Substitutions in a minibinder against Trafficking protein particle complex subunit 3 homolog

The target was the Trafficking protein particle complex subunit 3 homolog from Caenorhabditis briggsae.

Target sequence: MSKAIKQNLADSKKMSAELFCLTYGAMVTEMLKDYEDPKDVTVQLDKMGFNMGTRLADDFLAKNANVPRCVDTRQIADVLCRNAIPCYLGVSATASSWSSGDREFIITLESNPLTELVQVPPNLVSAGLSYSQMIAGAIRGALEAVHFKVYASAADSGANTEIRIRFDQVLKDSLPAGEDD

Starting minibinder sequence: SRIREHLIQALGEQLERRMDMTREEAEALVRGASEEYRAGRPDAPAFQRLMDTIDRAAPGLSPFMKALVVAVFDN

Computed backbone of the complex, before any changes:
Amino acid sequence: MSKAIKQNLADSKKMSAELFCLTYGAMVTEMLKDYEDPKDVTVQLDKMGFNMGTRLADDFLAKNANVPRCVDTRQIADVLCRNAIPCYLGVSATASSWSSGDREFIITLESNPLTELVQVPPNLVSAGLSYSQMIAGAIRGALEAVHFKVYASAADSGANTEIRIRFDQVLKDSLPAGEDD
Amino acid sequence: SRIREHLIQALGEQLERRMDMTREEAEALVRGASEEYRAGRPDAPAFQRLMDTIDRAAPGLSPFMKALVVAVFDN
């Protein structure tokens, strides 16, 4: 791949992130005026994310028909971090901090397109604003669309975003049958 | 609702800055698409034009951006 082609792809990703980041930031700013309580804005970002996530799950499955259905939380985390998050957010992600029984883990985003061009005021974070909760909501909606009920929360700390995922129940008996044959 | 109006203003501004559109044209496009979507007409011209415009304006994040827009329209 020539240097010019690689530079054009990098420029396209940067322009896409800027459009999204600035649109999202303006919406959050206006929501903070509307609701006044940052905790209420977090709730709305979560709901918005959930609705996004159900649509993104359908899109992901259509594009990735060869990915087998996941049978445990380790496989789900792997698909999220290796496939879905890079595909839709264009960033690297890793899963860690697994609980006993693998019901809970943390996804760490190495960079975050929602916060790339903004600095979230610490007083809003202290008051309950989770600026990246939309991403946590999207993961929750996507997983629920494929029959996994989870709780998801996002916390931004410096340059990193951590998304804590906790599964509501044991997954083994709730997984749909595969259609590999 | 107020979230839809916030999207119209915010996305309208970004489309004005990045596409060959005035603010008025961009906001009218987003508003028209929202109205078509809520009326059950996602095949109508403003909605389709908005989706195509997002594909051109944000090719690296287009599916994510379109999902945000639709989720807001559905609110």

Every structure and binding effect described here was computed, and none was measured.

The first variant put aspartate in place of His6, in helix 1 of the binder, and was predicted to bind much more weakly than its parent, the starting design. The histidine had rested against target Glu30, Met31 and Asp34 and formed a hydrogen bond with Asp34. Aspartate retained only the packing against Glu30 and brought its negative charge close to both acidic residues. Repulsion between the carboxylates was the likely cause, and the parent was kept.

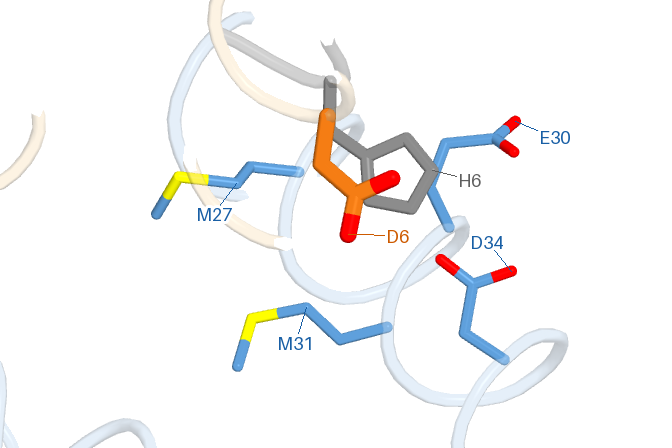
Aspartate (orange) in place of binder His6 (gray), with target Met27, Glu30, Met31 and Asp34 in blue. Here and below, any dashes link polar atoms that lie close in one sampled model; a bond that most other predictions lack is treated as absent in the text.

With tyrosine in place of Met65, in binder helix 4, predicted binding was much weaker. Both side chains lay against target Leu19, Phe20 and Thr23, and tyrosine added a hydrogen bond to Thr23. Elsewhere, the backbone hydrogen bonds of the binder's nearby loop rearranged, and binder Tyr37 lost its bond to target Arg55. A rigid ring may have fitted this site less easily than flexible methionine, at a cost that the added hydrogen bond could not repay. Methionine stayed.

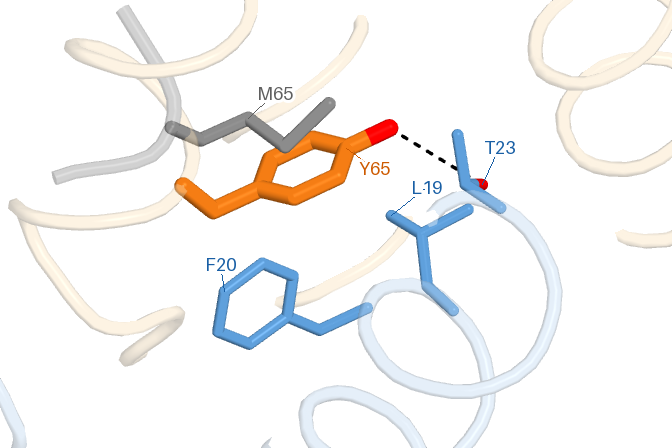
Tyrosine in place of binder Met65, with target Leu19, Phe20 and Thr23.

The next variant combined aspartate in place of His6 and proline in place of Arg18, both in helix 1, with leucine in place of Val70 in helix 4. It ranked far worse and was dropped. In the parent, Arg18 had touched target Leu19 and formed a salt bridge with target Glu18, while Val70 had leaned on target Arg55. The variant could not be placed reliably on the target, so its contacts were unknown. The aspartate had already been disfavored alone, and proline tends to disrupt helices, but the share of each substitution could not be separated.

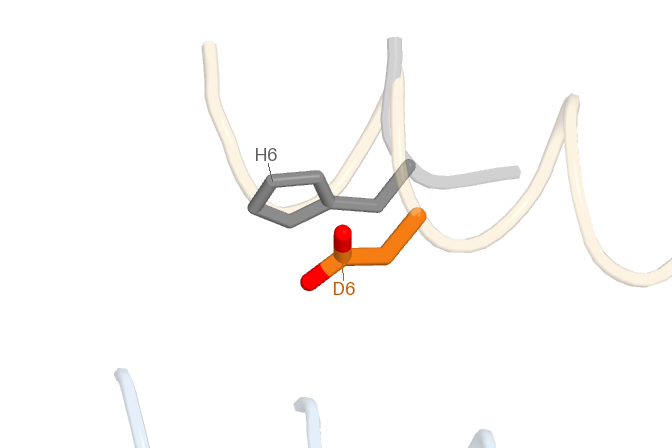
Aspartate in place of binder His6, with the parent laid onto the variant's pose and no target residue drawn.

Phenylalanine in place of His6 left predicted binding about the same. Its ring covered the same target residues, Glu30, Met31 and Asp34, without the hydrogen bond to Asp34. Read alongside the aspartate result, this suggested that the bond was dispensable as long as the side chain offered a packing surface and no negative charge. The parent was unchanged.

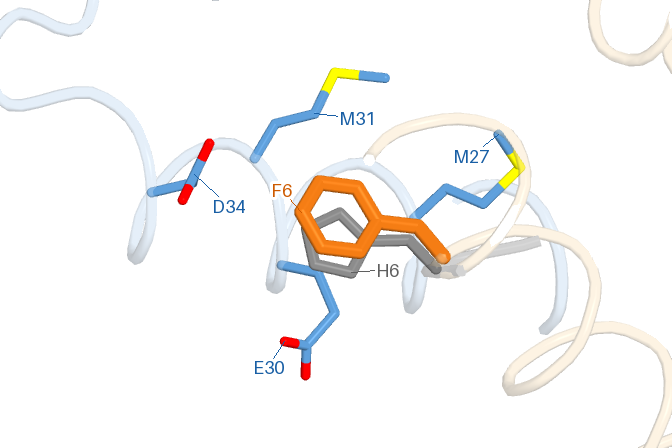
Phenylalanine in place of binder His6, with target Met27, Glu30, Met31 and Asp34.

Threonine in place of Tyr37, in binder helix 2, was disfavored by the calculation. Tyrosine had made a hydrogen bond to target Arg55, whereas threonine made no consistent contact with the target. Both carry a hydroxyl group, but threonine holds it close to the backbone and was probably too short to span the gap. Tyrosine was retained.

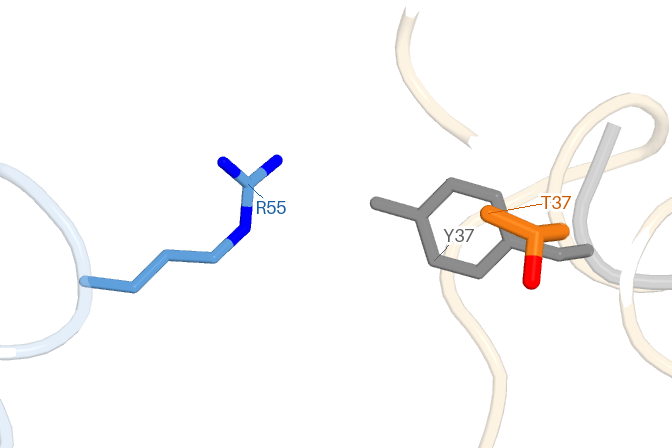
Threonine in place of binder Tyr37, with target Arg55.

A variant with proline in place of Gln14, proline in place of Ala58 and aspartate in place of Pro59 was predicted to bind far worse. Gln14, in helix 1, had sat against target Leu22 and Thr23. In the loop before helix 4, Ala58 had met target Ser16, and Pro59 had only grazed target Ser12 and Ser16. No trustworthy arrangement of the complex emerged. Because each substitution added or removed a proline, altered backbone shape was a plausible cause, though none could be singled out. All three were discarded.

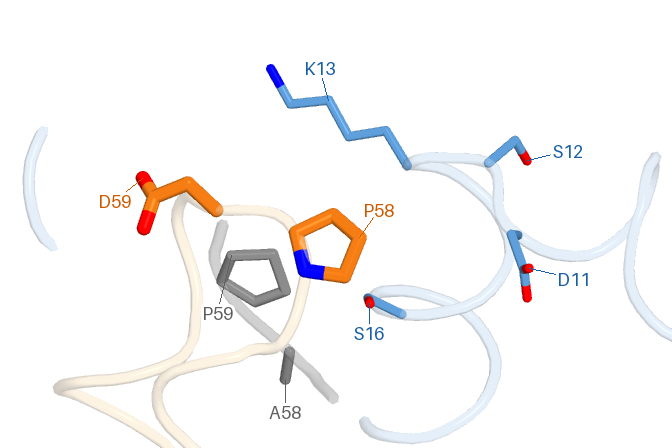
Proline in place of binder Ala58 and aspartate in place of Pro59, with the parent laid onto the variant's pose and target Asp11, Ser12, Lys13 and Ser16 drawn.

Methionine in place of Ala67, in helix 4, ranked far worse. Alanine had touched target Leu56, and methionine reached target Met52, Tyr88 and Leu89 as well. However, the binder shifted on the target, and its helix 1 lost the contacts of Leu7 with target Met27 and of Ala10 with target Thr23, along with the His6 hydrogen bond. The position appeared to have too little room for a long side chain, even one that matched its hydrophobic surroundings. Alanine stayed.

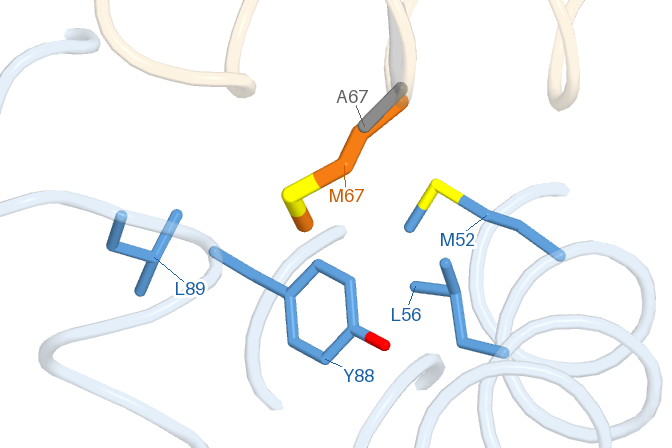
Methionine in place of binder Ala67, with the parent laid onto the variant's pose and target Met52, Leu56, Tyr88 and Leu89 drawn.

Leucine in place of Pro59, in the binder's loop, made predicted binding much weaker. Proline had made only glancing contact with target Ser12 and Ser16, yet without it the binder's placement became uncertain. Direct contacts did not explain so large an effect. The proline ring may have held the loop in shape, which would also fit the earlier variant carrying aspartate here. The parent was kept.

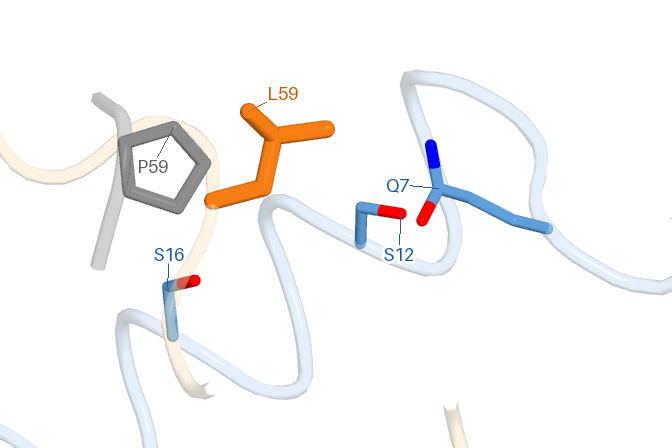
Leucine in place of binder Pro59, with target Gln7, Ser12 and Ser16.

Tryptophan in place of Ile3, glutamine in place of Ala58 and tyrosine in place of Ala67 came together, and the calculation strongly disfavored them. In helix 1, where Ile3 had hardly reached the target, tryptophan lay against target Met31, Gln44 and Met48. The loop glutamine exchanged alanine's contact with target Ser16 for hydrogen bonds to target Glu18 and the backbone of Leu19. In helix 4, tyrosine extended beyond target Leu56 to Met52, Arg55 and Asp59, forming a hydrogen bond with the last.

Against these additions, binder Arg18 lost its salt bridge to target Glu18, and binder Tyr37 lost its bond to target Arg55. The larger side chains may have displaced existing partners. Crowding at position 67 would agree with the methionine result, but this variant did not isolate it. None was carried forward.

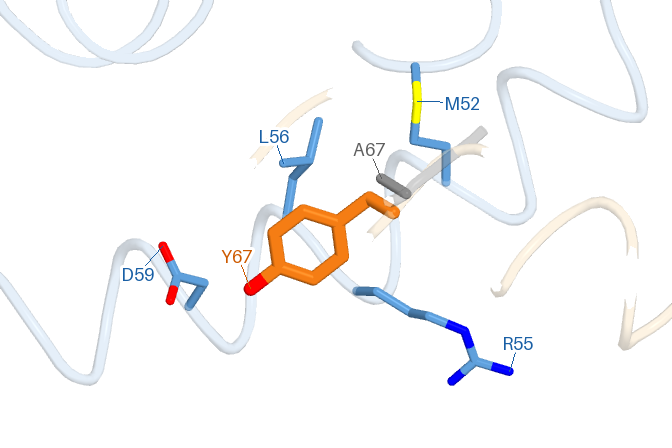
Tyrosine in place of binder Ala67, with target Met52, Arg55, Leu56 and Asp59.

With isoleucine in place of Val70, in helix 4, the binder was predicted to bind more tightly. Both residues rested on target Arg55, so no new partner accounted for the gain. Arginine has a hydrocarbon stretch below its charged tip, and isoleucine's extra carbon may have covered it more fully while preserving valine's branched shape. This variant became the parent.

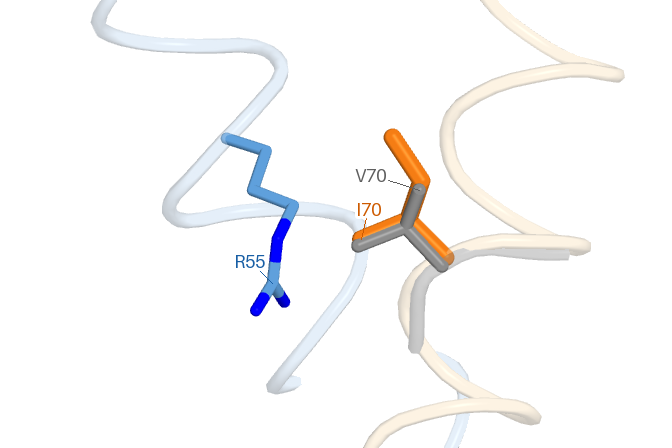
Isoleucine in place of binder Val70, with target Arg55.

Asparagine in place of Asp74, near the end of helix 4, ranked about level with the new parent. Aspartate had formed a salt bridge with target Arg55, which the neutral amide only brushed. The bridge therefore seemed to contribute little, as can happen when charged groups interact nearly as well with water as with each other. Aspartate was kept.

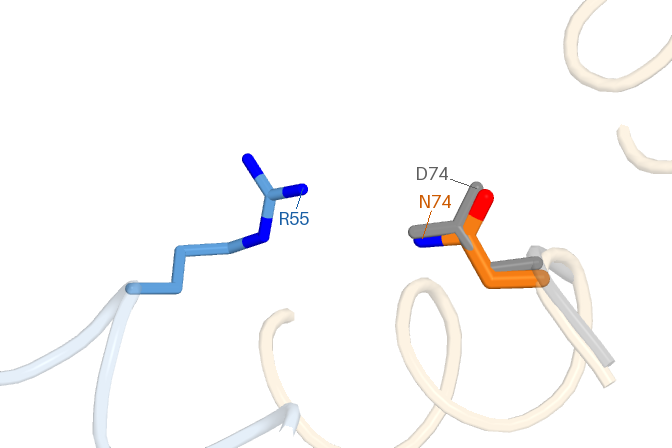
Asparagine in place of binder Asp74, with target Arg55.

Glutamine in place of Ala71, also in helix 4, gave much weaker predicted binding. Alanine had sat against target Asn51 and Met52, whereas glutamine met target Met48 and Met52. The binder moved, and target Asp34 lost both its salt bridge with binder Arg2 and its hydrogen bond with binder His6. As at position 67, one helical turn away, a small side chain probably let the helix sit close to the target. The substitution was dropped.

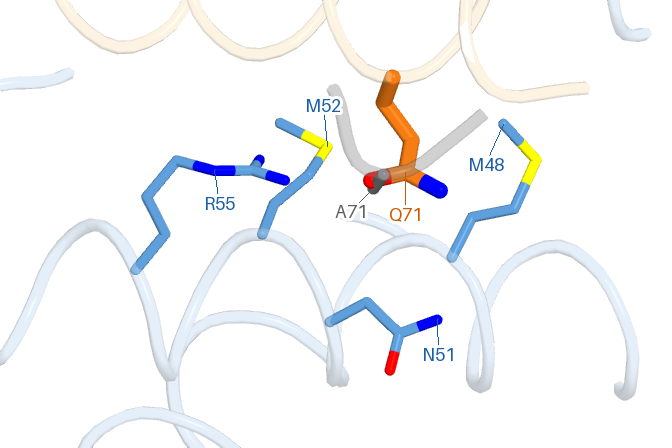
Glutamine in place of binder Ala71, with target Met48, Asn51, Met52 and Arg55.

Leucine in place of His6, arginine in place of Gly60 and phenylalanine in place of Leu68 came together, and the calculation favored them. In helix 1, leucine gave up the hydrogen bond to target Asp34, stayed against Glu30 and reached Met27. In the loop, arginine preserved glycine's backbone hydrogen bond to target Ser16 and added contact with target Ser12 and Lys13.

In helix 4, the parent's Leu68 had touched target Phe20 and Met52. Phenylalanine kept these and extended to target Tyr24, Met27, Met48 and Met134. Aromatic rings pack well among methionines and other rings, so fuller occupation of this pocket was a reasonable explanation, although no variant tested it alone. All three substitutions joined Ile70 in the new parent.

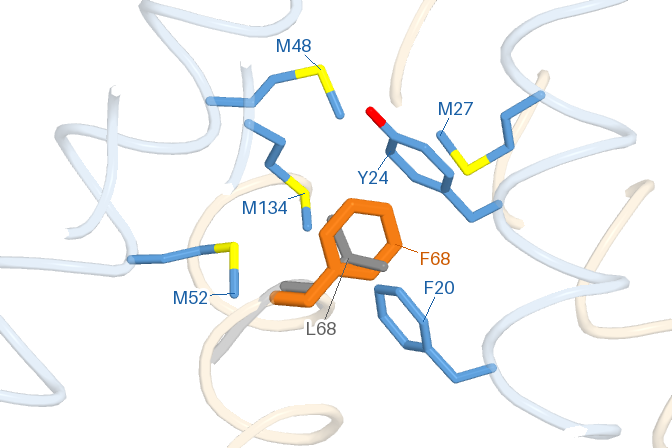
Phenylalanine in place of binder Leu68, with target Phe20, Tyr24, Met27, Met48, Met52 and Met134.

Tyrosine in place of Arg60, in the loop, made predicted binding stronger. The backbone hydrogen bond to target Ser16 persisted, as did packing against target Lys13, while contact with Ser12 and some packing elsewhere were lost. A neutral ring may have suited the lysine's hydrocarbon chain better than another positively charged residue did, though the contacts alone did not establish this. Tyrosine was carried forward.

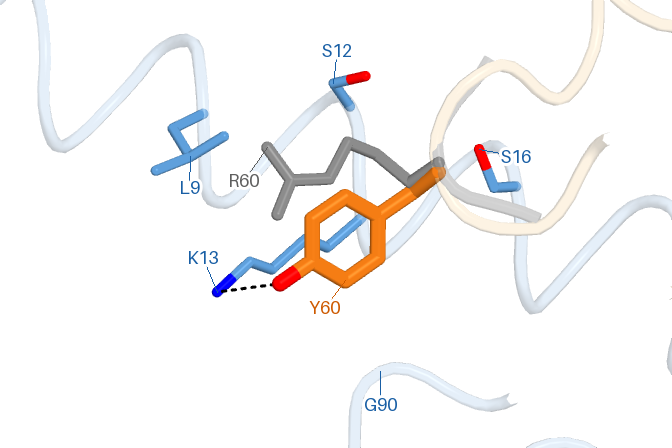
Tyrosine in place of binder Arg60, with target Leu9, Ser12, Lys13, Ser16 and Gly90.

The variant with isoleucine in place of Arg18, in helix 1, was predicted to bind about as well as the parent. Isoleucine stayed against target Leu19 but could not form the salt bridge to target Glu18. Neighboring binder Arg17 paired with Glu18 instead, which may have offset the loss. The parent was retained.

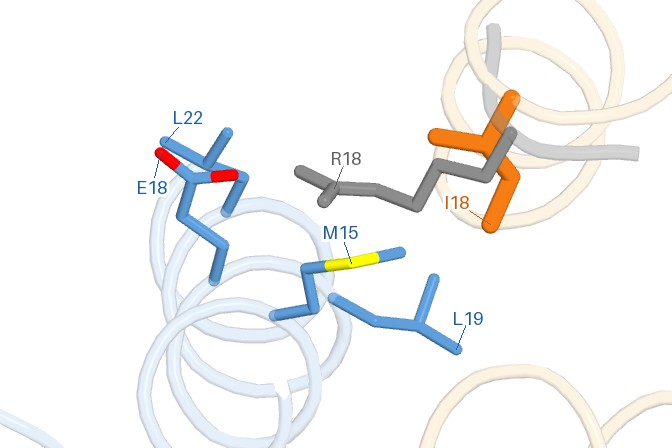
Isoleucine in place of binder Arg18, with target Met15, Glu18, Leu19 and Leu22.

The best design overall thus carried leucine in place of His6, tyrosine in place of Gly60, phenylalanine in place of Leu68 and isoleucine in place of Val70. It ranked far better than the starting design, and its interface was predicted with confidence.

Final minibinder sequence: SRIRELLIQALGEQLERRMDMTREEAEALVRGASEEYRAGRPDAPAFQRLMDTIDRAAPYLSPFMKAFVIAVFDN

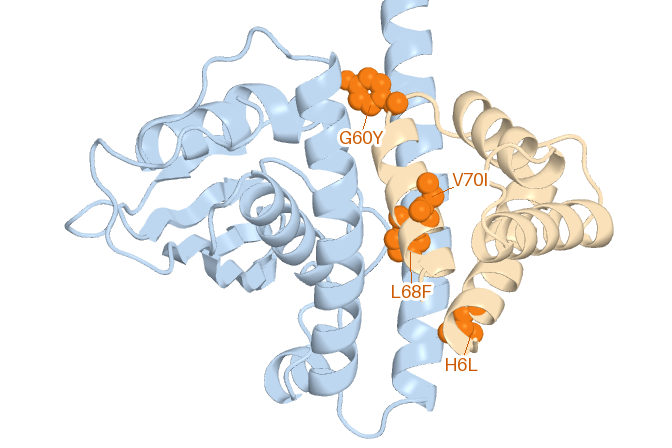
The whole final complex, with the target in pale blue, the binder in pale orange and the side chains that differ from the start as orange spheres.

Taken together, the predictions favored a binder whose helix 4 fitted closely against the target's hydrophobic surface around Phe20, Met27, Met52, Leu56 and Leu89. Binder Phe64, which was never varied, lay at the center with a flexible methionine at position 65 and phenylalanine at 68, the latter favored as part of a combination. Small alanines were preferred at 67 and 71. Beside target Arg55, the calculation favored isoleucine at binder position 70 and the long reach of Tyr37.

At the edges, the predictions favored proline at binder position 59 and tyrosine at 60, next to target Lys13. Position 6 accepted histidine, phenylalanine or, in combination, leucine. The salt bridges of binder Arg18 and Asp74 could each be given up with little predicted change, although a neighbor replaced the first. The substitutions to avoid were a negative charge facing target Glu30 and Asp34, tyrosine at 65, a short side chain at 37, longer ones at 67 or 71, loss of Pro59 and, less certainly, prolines within helix 1. Added local contacts were repeatedly disfavored when the rest of the interface rearranged around them.